# An antibody Fv against a DUF3870 domain-containing protein

The surface that this antibody Fv covers on its target, a bacterial DUF3870 domain-containing protein, is mostly helical. Two stretches of the chain contribute to it, presenting hydrophobic side chains alongside several glutamates.

Target sequence: MVAFDQISLRIIHEQELIIGPLAWDEAGKVVGLVIDKSHNSISFSGDQKDIINRLVAQYERLFGKASHEVCKEAVQDLIAEMTPEEIPSSLK

Starting design: VH: QVQLQESGPGLVKPSQTLSLTCSFSGFTLGFELFAFGWIRQPSGKGLEWLAHISGEDNKYYNPSLKSRLTISKDTSKNQVSLKITSVTAADTAVYFCARLTWWYRIITSWGQGTLVTVSS VL: DIQMTQSTSSLSASVGDRVTITCRASQSINDNLNWYQQKPGKAVKLLIYWADRLRSGVPSRFSGSGSGTDYTLTISSLQQEDFATYFCQQSLSEPLTFGQGTKLEIK

Backbone model:
């Protein structure tokens, strides 16, 4: 079973390659996404799929489809192991 | 996954123009976030950056070769091309296509490379 | 132009060894230093960006360190698949420049 915290970390790290420290600032705006300040762990307060969809939406506000495609690219191997029902809708 | 595929002539005669094309698949070309370009490696030698191009058509060339290089893009075909004029044996190398993050110039993806030999 | 120097062109090591590869810039590059792995017949792979950030999917035995002009790549416990050529690259300014490479070979 793929852990949604790893999905979130992958997304943030791949965005960091593009937008630098702003990647973490933007992730910090997502309600329910709890970030360890040392960048070592993610936890959730609420529905994990909804929170991940809102994380993707947060980056999409910056550069639209391009930001969204980066999120999908970051987790492509992880979501390949999941059923369609398990996959957050923004990553399909 | 993102894939970068180089296409080139294999063999070019001295003084001619070398033309290379890079085709992208598995990702829509995202020039807002990425630049695309070319790096070469002569046999048994190090890597040399040649050029890259952004979505706003900003072009950056290695100054040591700048007068001979032309980079261009075709966003409708997901392609980036490089021309090198007046080639010599010194231009014999493996040529790599690369995708770089636009602001930080970090090379996130490379093609497998295509060998171009300049010989009579 | 910023010159990048990898003073060691070839390094011999055994599986399980700790390996350190060094890279020096001709001027301060403010951690704009990336590390790549090259194997024959394969696409070059990004390992480390901004001196010490591990690319997602790269094994944790790889790490980077350094600042200013002096940077290192460390493999904490060498594996069979790690025998390759390693390049550093500065991304502070064009022209983008690479170290000459360090070939890691089986002892």
């Amino acid at each position: 079973m793929v852990a949604f915290d790893q999905i979130s970390l992958r997304i943030i790290h791949e965005q960091e390659l593009i937008i630098g420290p702003l990647a973490w600032d933007e992730a910090g705006k997502v309600v329910g996404l709890v970030i360890d300040k040392s960048h070592n762990s993610i936890s959730f307060s609420g529905d994990q799929k909804d929170i991940i969809n809102r994380l993707v939406a947060q980056y999409e506000r910056l550069f639209g489809k391009a930001s969204h495609e980066v999120c999908k690219e970051a987790v492509q191997d992880l979501i390949a192991e999941m059923t369609p029902e398990e996959i957050p809708s923004s990553l399909k | 996954q993102v894939q970068l595929q180089e296409s080139g002539p294999g063999l070019v005669k001295p003084s001619q123009t070398l033309s290379l094309t890079c085709s992208f698949s598995g990702f829509t070309l995202g020039f807002e976030l990425f630049a695309f370009g070319w790096i070469r490696q002569p046999s048994g030698k190090g890597l040399e950056w040649l050029a890259h191009i952004s979505g706003e058509d900003n072009k950056y060339y290695n100054p040591s070769l700048k007068s001979r290089l032309t980079i261009s893009k075709d966003t409708s075909k997901n392609q980036v091309s490089l021309k090198i004029t007046s080639v010599t044996a010194a231009d014999t190398a493996v040529y790599f296509c690369a995708r770089l993050t636009w602001w930080y110039r970090i090379i996130t993806s490379w093609g497998q490379g295509t060998l171009v030999t300049v010989s009579s | 132009d910023i010159q990048m120097t990898q003073s060691t062109s070839s390094l011999s090591a055994s599986v399980g060894d700790r390996v350190t590869i060094t890279c020096r810039a001709s001027q301060s590059i403010n951690d704009n230093l990336n590390w790549y792995q090259q194997k024959p017949g394969k696409a070059v792979k990004l390992l480390i960006y901004w001196a010490d950030r591990l690319r997602s999917g790269v094994p944790s035995r790889f790490s980077g360190s350094g600042s200013g002009t002096d940077y290192t790549l460390t493999i904490s416990s060498l594996q069979q698949e790690d025998f390759a050529t390693y390049f550093c690259q500065q991304s502070l300014s064009e022209p983008l420049t690479f170290g000459q490479g360090t070939k890691l070979e089986i002892k």

Binder residues are marked VH or VL, and unmarked residues belong to the target. Numbering is sequential along each chain and follows no antibody scheme. All structures and outcomes are model predictions, and experiments might show otherwise. Each variant is made from the best design so far, the incumbent, and compared with it.

1. The first variant combines VH Leu29Lys/Phe34Tyr with VL Pro95Ser. Of the old residues, only VH Phe34 in CDR-H1 steadily touches the target, at Ile18 and Val70. Predicted affinity increases over the starting design, and the variant becomes the incumbent. VH Tyr34 keeps the same partners, VH Lys29 lies against Glu69, and VL Ser95 makes no lasting contact. A positive charge near a glutamate may help, as may the new hydroxyl, but this variant cannot separate them.

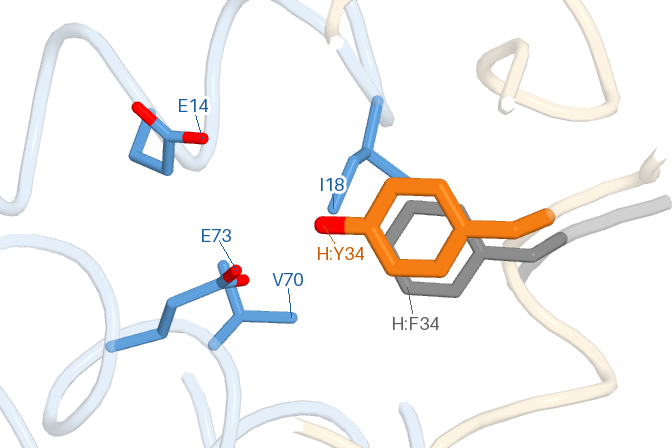
VH Phe34Tyr is shown with the old side chain in gray, the new one in orange, and target Glu14, Ile18, Val70 and Glu73 in blue. Here and below, any dashes link polar atoms that lie close in one sampled model; the text follows the consensus of the predictions, so the two can differ.

2. VH Tyr104Gly changes a CDR-H3 residue that lies across Ile18, Ile19 and Gly20. With it, computed affinity falls steeply, and the incumbent stays. The binder can no longer be placed reliably on the target. Glycine probably leaves this patch uncovered and may also loosen the loop.

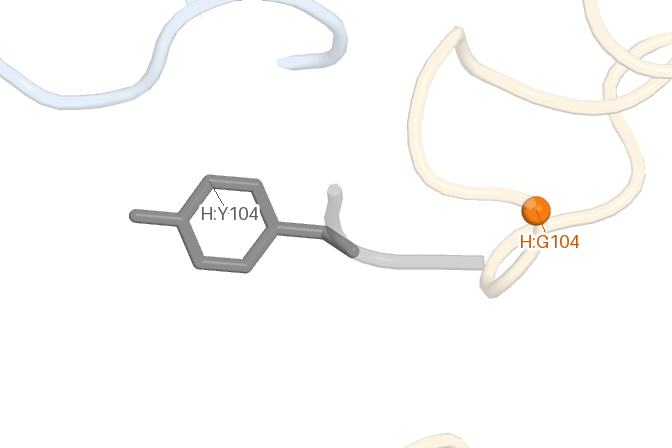
VH Tyr104Gly is shown with the old binder laid onto the new pose and no target residue near enough to draw.

3. VL Arg55Lys alters a CDR-L2 residue that forms a salt bridge with Glu14 and rests on Leu17. In this binder, the change greatly reduces predicted binding and is dropped. Lysine keeps both interactions, although VH Leu33 loses contact with Phe63. The local contacts do not explain so large a loss; arginine's broad, flat guanidinium group may fit in a way that an amine cannot.

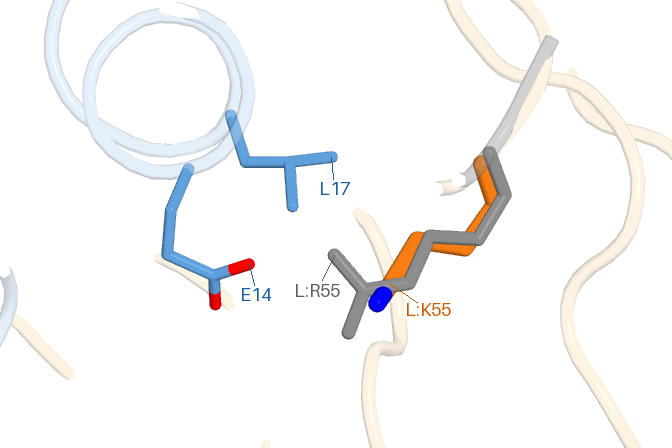
VL Arg55Lys is shown with target Glu14 and Leu17.

4. VH Trp103Val replaces a CDR-H3 ring that sits against Ile18 and Phe63. The interface is expected to become weaker, so tryptophan stays. Valine only grazes Ile18 and no longer meets Phe63, which suggests that a hydrophobic side chain here also needs the reach and shape to span both.

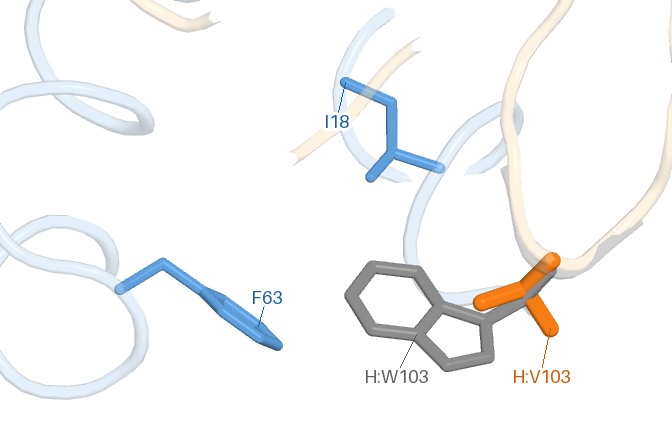
VH Trp103Val is shown with target Ile18 and Phe63.

5. VL Arg55Met returns to the partner of Glu14 and Leu17. The change seems to hurt modelled binding severely and is not kept. No dependable binding arrangement emerges. Methionine could supply nonpolar contact but cannot form a salt bridge, so arginine's charged head is probably part of what this site needs.

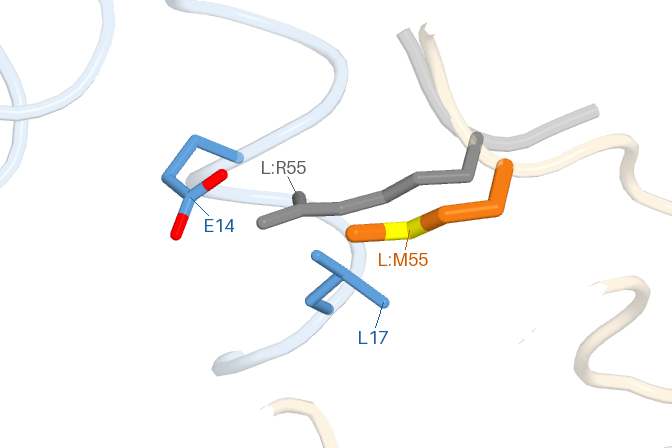
VL Arg55Met appears beside target Glu14 and Leu17.

6. VH Tyr34Leu comes with VL Trp50Tyr/Arg53Phe. VH Tyr34 touches Ile18 and Val70; in CDR-L2, VL Trp50 covers Glu16, Gly20 and Pro21, while VL Arg53 pairs with Glu16 and lies near the like charge of Lys37. Predicted affinity decreases sharply against the incumbent, which stands. The binder's placement is too uncertain for new contacts to be read. Losing the salt bridge and shrinking two aromatic side chains could each contribute.

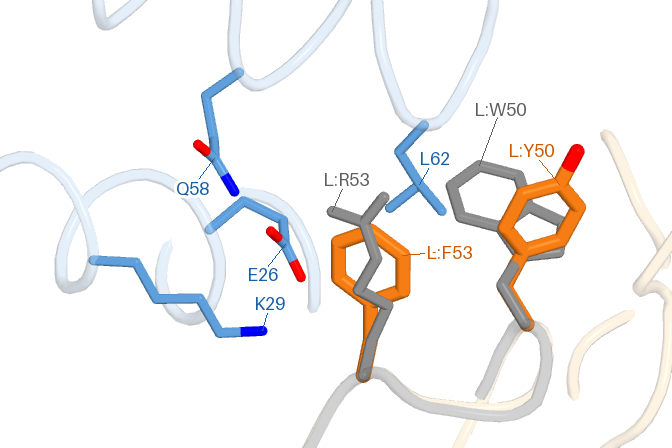
VL Trp50Tyr/Arg53Phe is shown with target Glu26, Lys29, Gln58 and Leu62, the old binder laid onto the new pose.

7. VH Glu32Phe/Trp103Tyr is joined by VL Ser56Glu. VH Glu32 rests on Ala66, VH Trp103 meets Ile18 and Phe63, and VL Ser56 brushes Arg10 and His13. Computed affinity falls, and none of the changes is kept. VH Phe32 reaches Phe63 as well as Ala66, and VL Glu56 gains a salt bridge to Arg10 and a hydrogen bond to His13. However, VH Tyr103 only skims Ile18, VH Tyr34 leaves Val70, and VL Tyr49 loses its hold on Glu16. These losses apparently outweigh the additions.

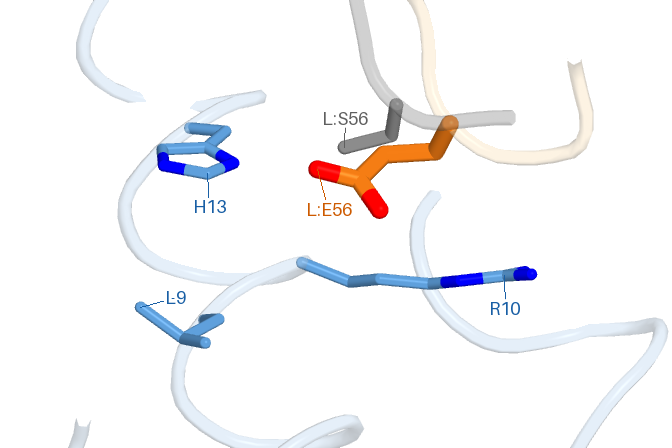
VL Ser56Glu is shown with target Leu9, Arg10 and His13.

8. VH Arg99Glu reverses the charge of the CDR-H3 residue that forms a salt bridge with Glu73. It strongly reduces predicted binding, and arginine is retained. VH Glu99 finds no steady partner, and VH Leu33 shifts from Phe63 to Ser67. The likely cause is that attraction to an acidic part of the target has given way to repulsion.

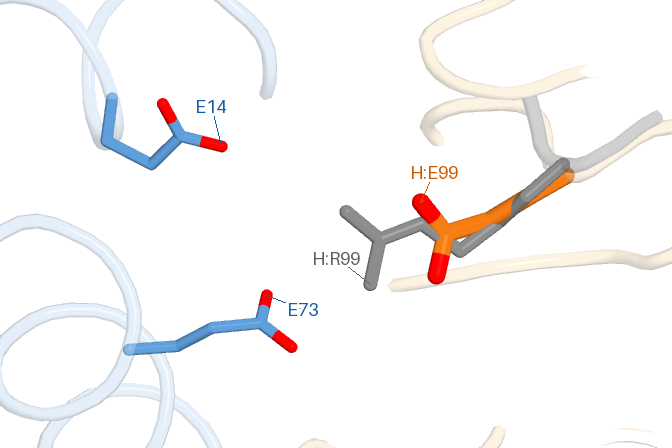
VH Arg99Glu is shown with target Glu14 and Glu73.

9. VH Gly30Ala/Trp103Phe changes a CDR-H1 glycine that just reaches Ala66 and the ring lying on Ile18 and Phe63. The interface is expected to become stronger, and this variant is the new incumbent. VH Ala30 settles against Ala66, VH Phe103 keeps both of tryptophan's partners, and VH Thr28 comes onto Glu69. A compact, wholly nonpolar ring may suit the patch, and alanine may steady its loop, but their shares are unknown.

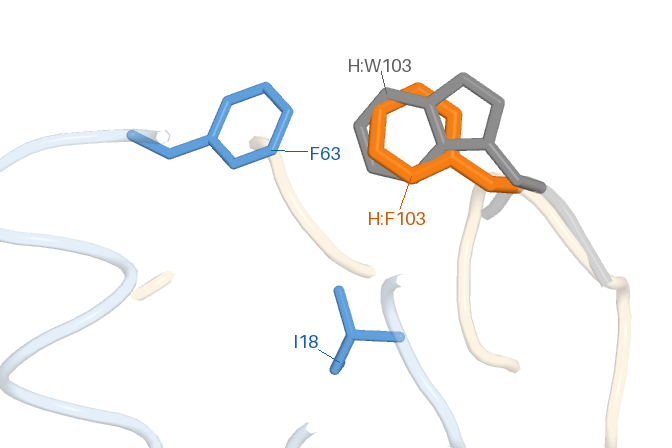
VH Trp103Phe appears beside target Ile18 and Phe63.

10. VH Thr101Ala/Phe103Arg/Tyr104Pro lies entirely in CDR-H3. VH Thr101 hydrogen-bonds to the backbone of Leu17 and touches Leu17 and Ile18, while the two rings together cover Ile18, Ile19, Gly20 and Phe63. The combination appears to hurt predicted binding badly and is discarded. VH Ala101 has only faint contact with Leu17, as does VH Arg103 with Ile18 and Ile19, and VH Pro104 has no steady partner. Loss of the hydrogen bond and of hydrophobic cover probably both matter.

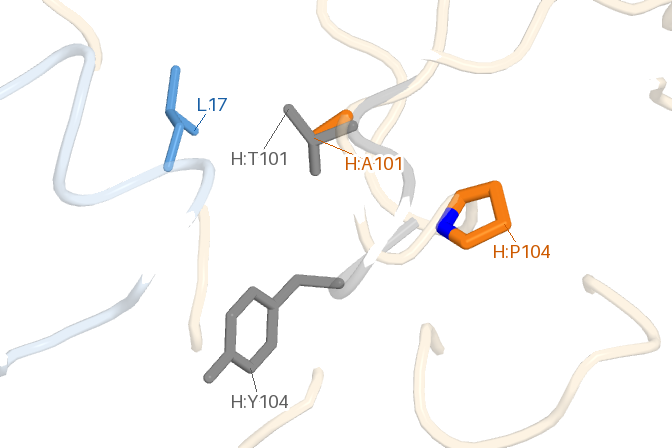
VH Thr101Ala/Tyr104Pro is shown with target Leu17, the old binder laid onto the new pose.

11. VH Tyr104Leu is paired with VL Tyr49Phe. The VH tyrosine spans Ile18 to Gly20; the VL tyrosine, a framework residue, lies on Glu16 and Leu17 and hydrogen-bonds to Glu16. Predicted affinity is roughly maintained, and the incumbent stays. VH Leu104 touches only Ile18, and VL Phe49 keeps its packing without the hydrogen bond. Set beside the glycine variant, this suggests that covering Ile18 is the main task of VH position 104.

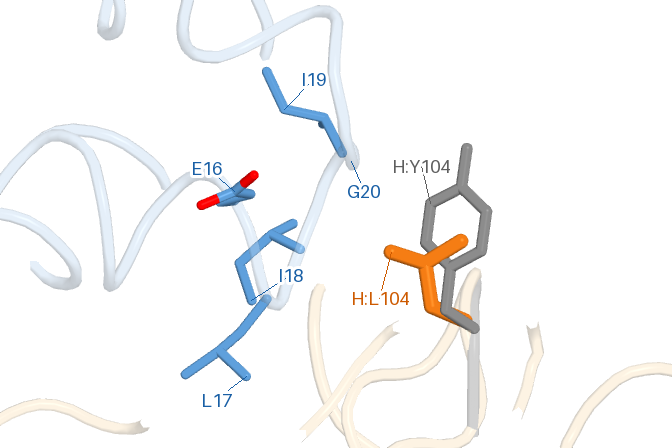
VH Tyr104Leu is shown with target Glu16, Leu17, Ile18, Ile19 and Gly20.

12. VH Trp102Lys changes a CDR-H3 residue that has no lasting contact with the target. Computed affinity rises, and the variant becomes the incumbent. The lysine has no steady partner either; elsewhere, VH Lys29 gains contact with Lys65 and VH Ala30 leaves Ala66. These contacts do not explain the gain, though longer-range attraction to the target's glutamates is a possibility.

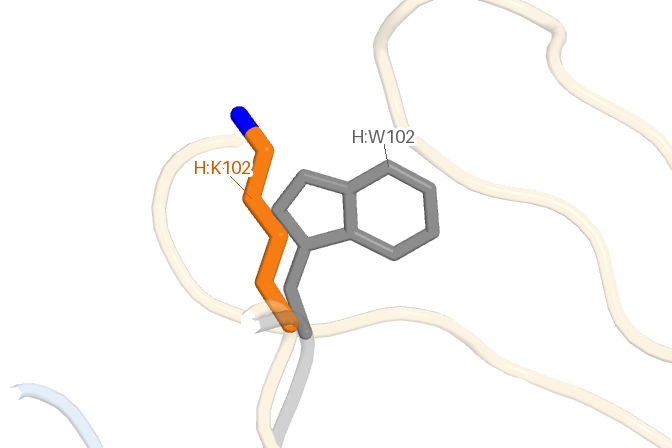
VH Trp102Lys is shown with no target residue near enough to draw.

13. VH Leu33Phe/Phe103Leu exchanges two side chains that both touch Ile18 and Phe63, with VH Leu33 of CDR-H1 also meeting Ala66. The exchange reduces modelled binding and is not adopted. VH Phe33 covers Ile18, Ala66, Ser67 and Val70, while VH Leu103 scarcely reaches Ile18. VH Tyr34 loses Val70, and VH Lys29 loses Lys65. Neither changed residue now touches Phe63, so the placement of hydrophobic bulk seems to matter even when its total is constant.

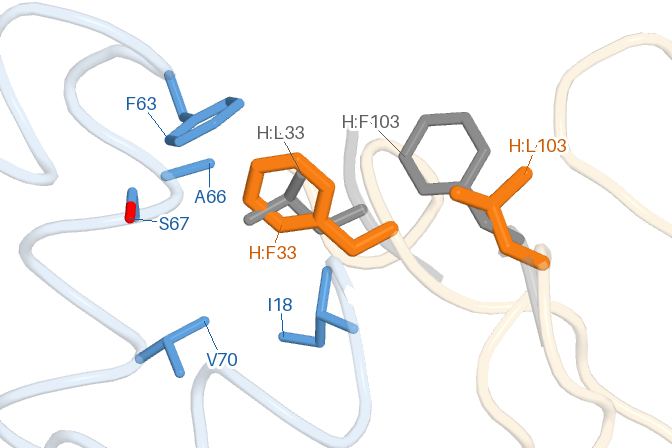
VH Leu33Phe/Phe103Leu is shown with target Ile18, Phe63, Ala66, Ser67 and Val70.

14. VH Arg99Tyr/Thr108Ala accompanies VL Tyr49Phe. VH Arg99 pairs with Glu73, VH Thr108 grazes Leu17, and VL Tyr49 lies on Glu16 and Leu17, now with hydrogen bonds to His13 and Glu16. The interface is expected to become much weaker, and the incumbent stands. Neither new VH residue holds a contact, and VL Phe49 keeps only its packing. VL Trp50 also leaves Glu16, and VH Lys29 leaves Lys65. The lost salt bridge is the likeliest cause, given variants 8 and 11, although it is not isolated here.

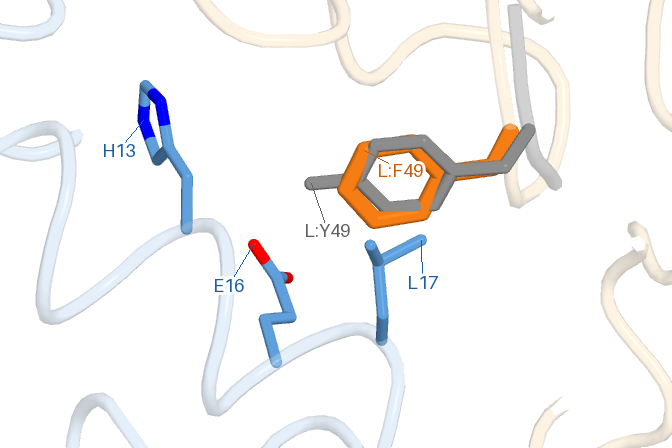
VL Tyr49Phe is shown with target His13, Glu16 and Leu17.

15. VH Leu33Thr comes with VL Arg55Asn. The leucine sits among Ile18, Phe63 and Ala66, and the arginine engages Glu14 and Leu17. The pair seems to hurt predicted binding greatly and is dropped. VH Thr33 keeps only Ile18, and VL Asn55 just brushes Leu17, with no salt bridge. Neighbouring CDR-H1 residues also lose Lys65, Ala66 and Val70. Both replacements are probably too short to do the work of the originals.

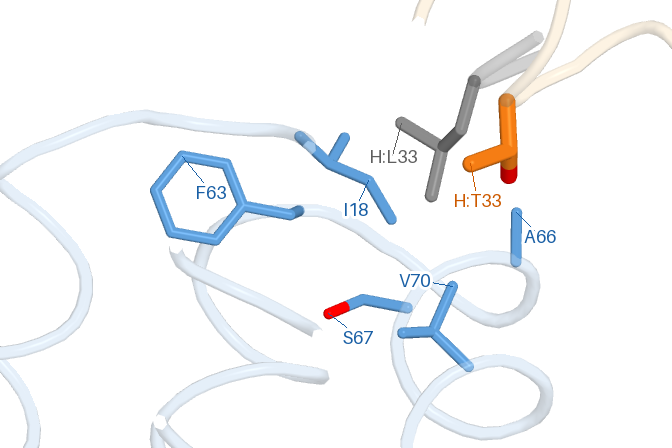
VH Leu33Thr appears among target Ile18, Phe63, Ala66, Ser67 and Val70.

16. VL Ser56Trp enlarges a CDR-L2 residue that rests against Arg10. Computed affinity is about maintained, and serine stays. Tryptophan keeps that contact and adds a hydrogen bond to Glu14, and VH Thr28 gains one to Glu69, but VL Arg55 comes off Leu17. The position seems to have room for bulk, with gains and losses perhaps cancelling.

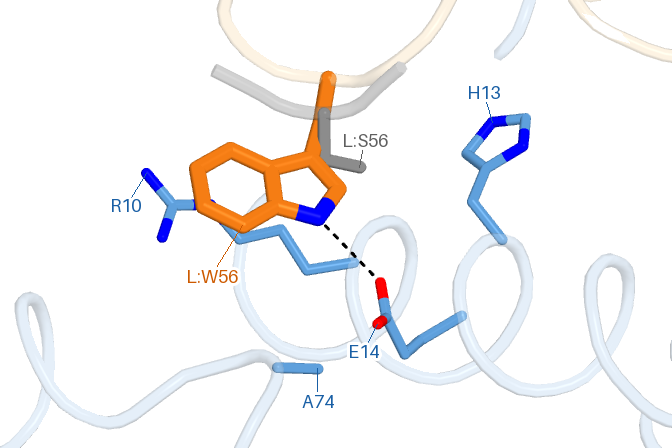
VL Ser56Trp is shown with target Arg10, His13, Glu14 and Ala74.

17. VH Glu32Gly/Tyr34Glu/Phe103Ser replaces residues that between them touch Ala66, Ile18, Val70 and Phe63. Predicted affinity falls a long way, leaving the incumbent in place. The modelled complex is too uncertain to assign contacts. Removing both rings from Ile18 and bringing a carboxylate to an already acidic surface are plausible causes.

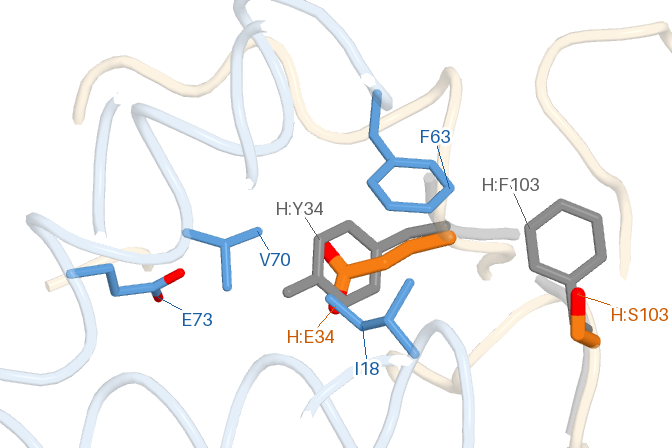
VH Tyr34Glu/Phe103Ser is shown with target Ile18, Phe63, Val70 and Glu73.

18. VH Tyr34Phe restores the starting residue at the position facing Ile18 and Val70. In this binder, it reduces predicted binding, so tyrosine remains. Phenylalanine touches the same residues, but VH Phe103 loses Ile18 and VH Lys29 loses Lys65, while VL Arg55 adds packing against Glu14. This variant isolates the hydroxyl as useful. It has no evident hydrogen bond to the target, so it may act by positioning its neighbours.

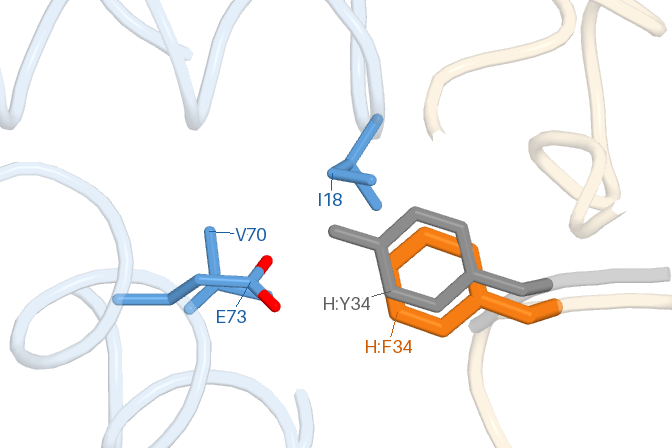
VH Tyr34Phe is shown with target Ile18, Val70 and Glu73.

The best design overall is variant 12, which carries VH Leu29Lys/Gly30Ala/Phe34Tyr/Trp102Lys/Trp103Phe and VL Pro95Ser. It is predicted to bind far better than the starting design, and its interface is modelled with confidence.

Final design: VH: QVQLQESGPGLVKPSQTLSLTCSFSGFTKAFELYAFGWIRQPSGKGLEWLAHISGEDNKYYNPSLKSRLTISKDTSKNQVSLKITSVTAADTAVYFCARLTKFYRIITSWGQGTLVTVSS VL: DIQMTQSTSSLSASVGDRVTITCRASQSINDNLNWYQQKPGKAVKLLIYWADRLRSGVPSRFSGSGSGTDYTLTISSLQQEDFATYFCQQSLSESLTFGQGTKLEIK

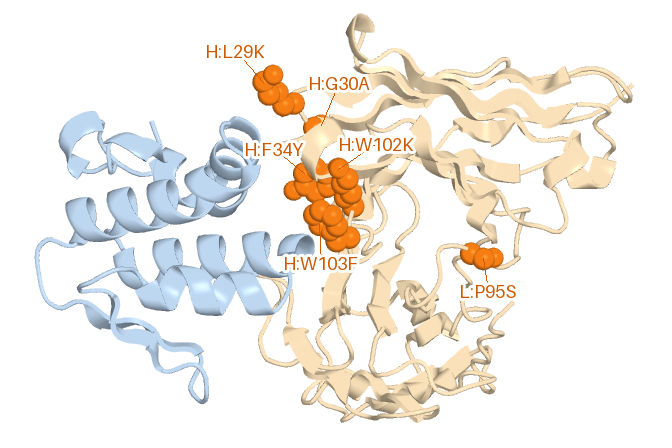
The whole final complex is shown with the target in pale blue, the binder in pale orange, and side chains that differ from the start as orange spheres.

Against this target, the predictions favor closely fitted hydrophobic cover over Leu17, Ile18, Phe63 and Val70. That means leucine at VH 33, tyrosine at VH 34, and a ring at VH 103 that reaches both Ile18 and Phe63, phenylalanine in the best design. VH 104 needs enough side chain to cover Ile18, with tyrosine or apparently leucine serving. VH Thr101 adds a hydrogen bond to the Leu17 backbone, though it is never changed alone.

Around this patch, the predictions favor arginines facing the glutamates: VH 99 for Glu73, VL 55 for Glu14 and, on less direct evidence, VL 53 for Glu16. Even lysine is a poor substitute at VL 55. Lysine is preferred to tryptophan at VH 102 despite making no steady contact, while VL 56 accepts tryptophan and VL 49 seems able to spare its hydroxyl. The changes to avoid are those that remove the arginines, put small or charged side chains on the hydrophobic patch, or add contacts at its edge at the cost of the fit over Ile18 and Phe63.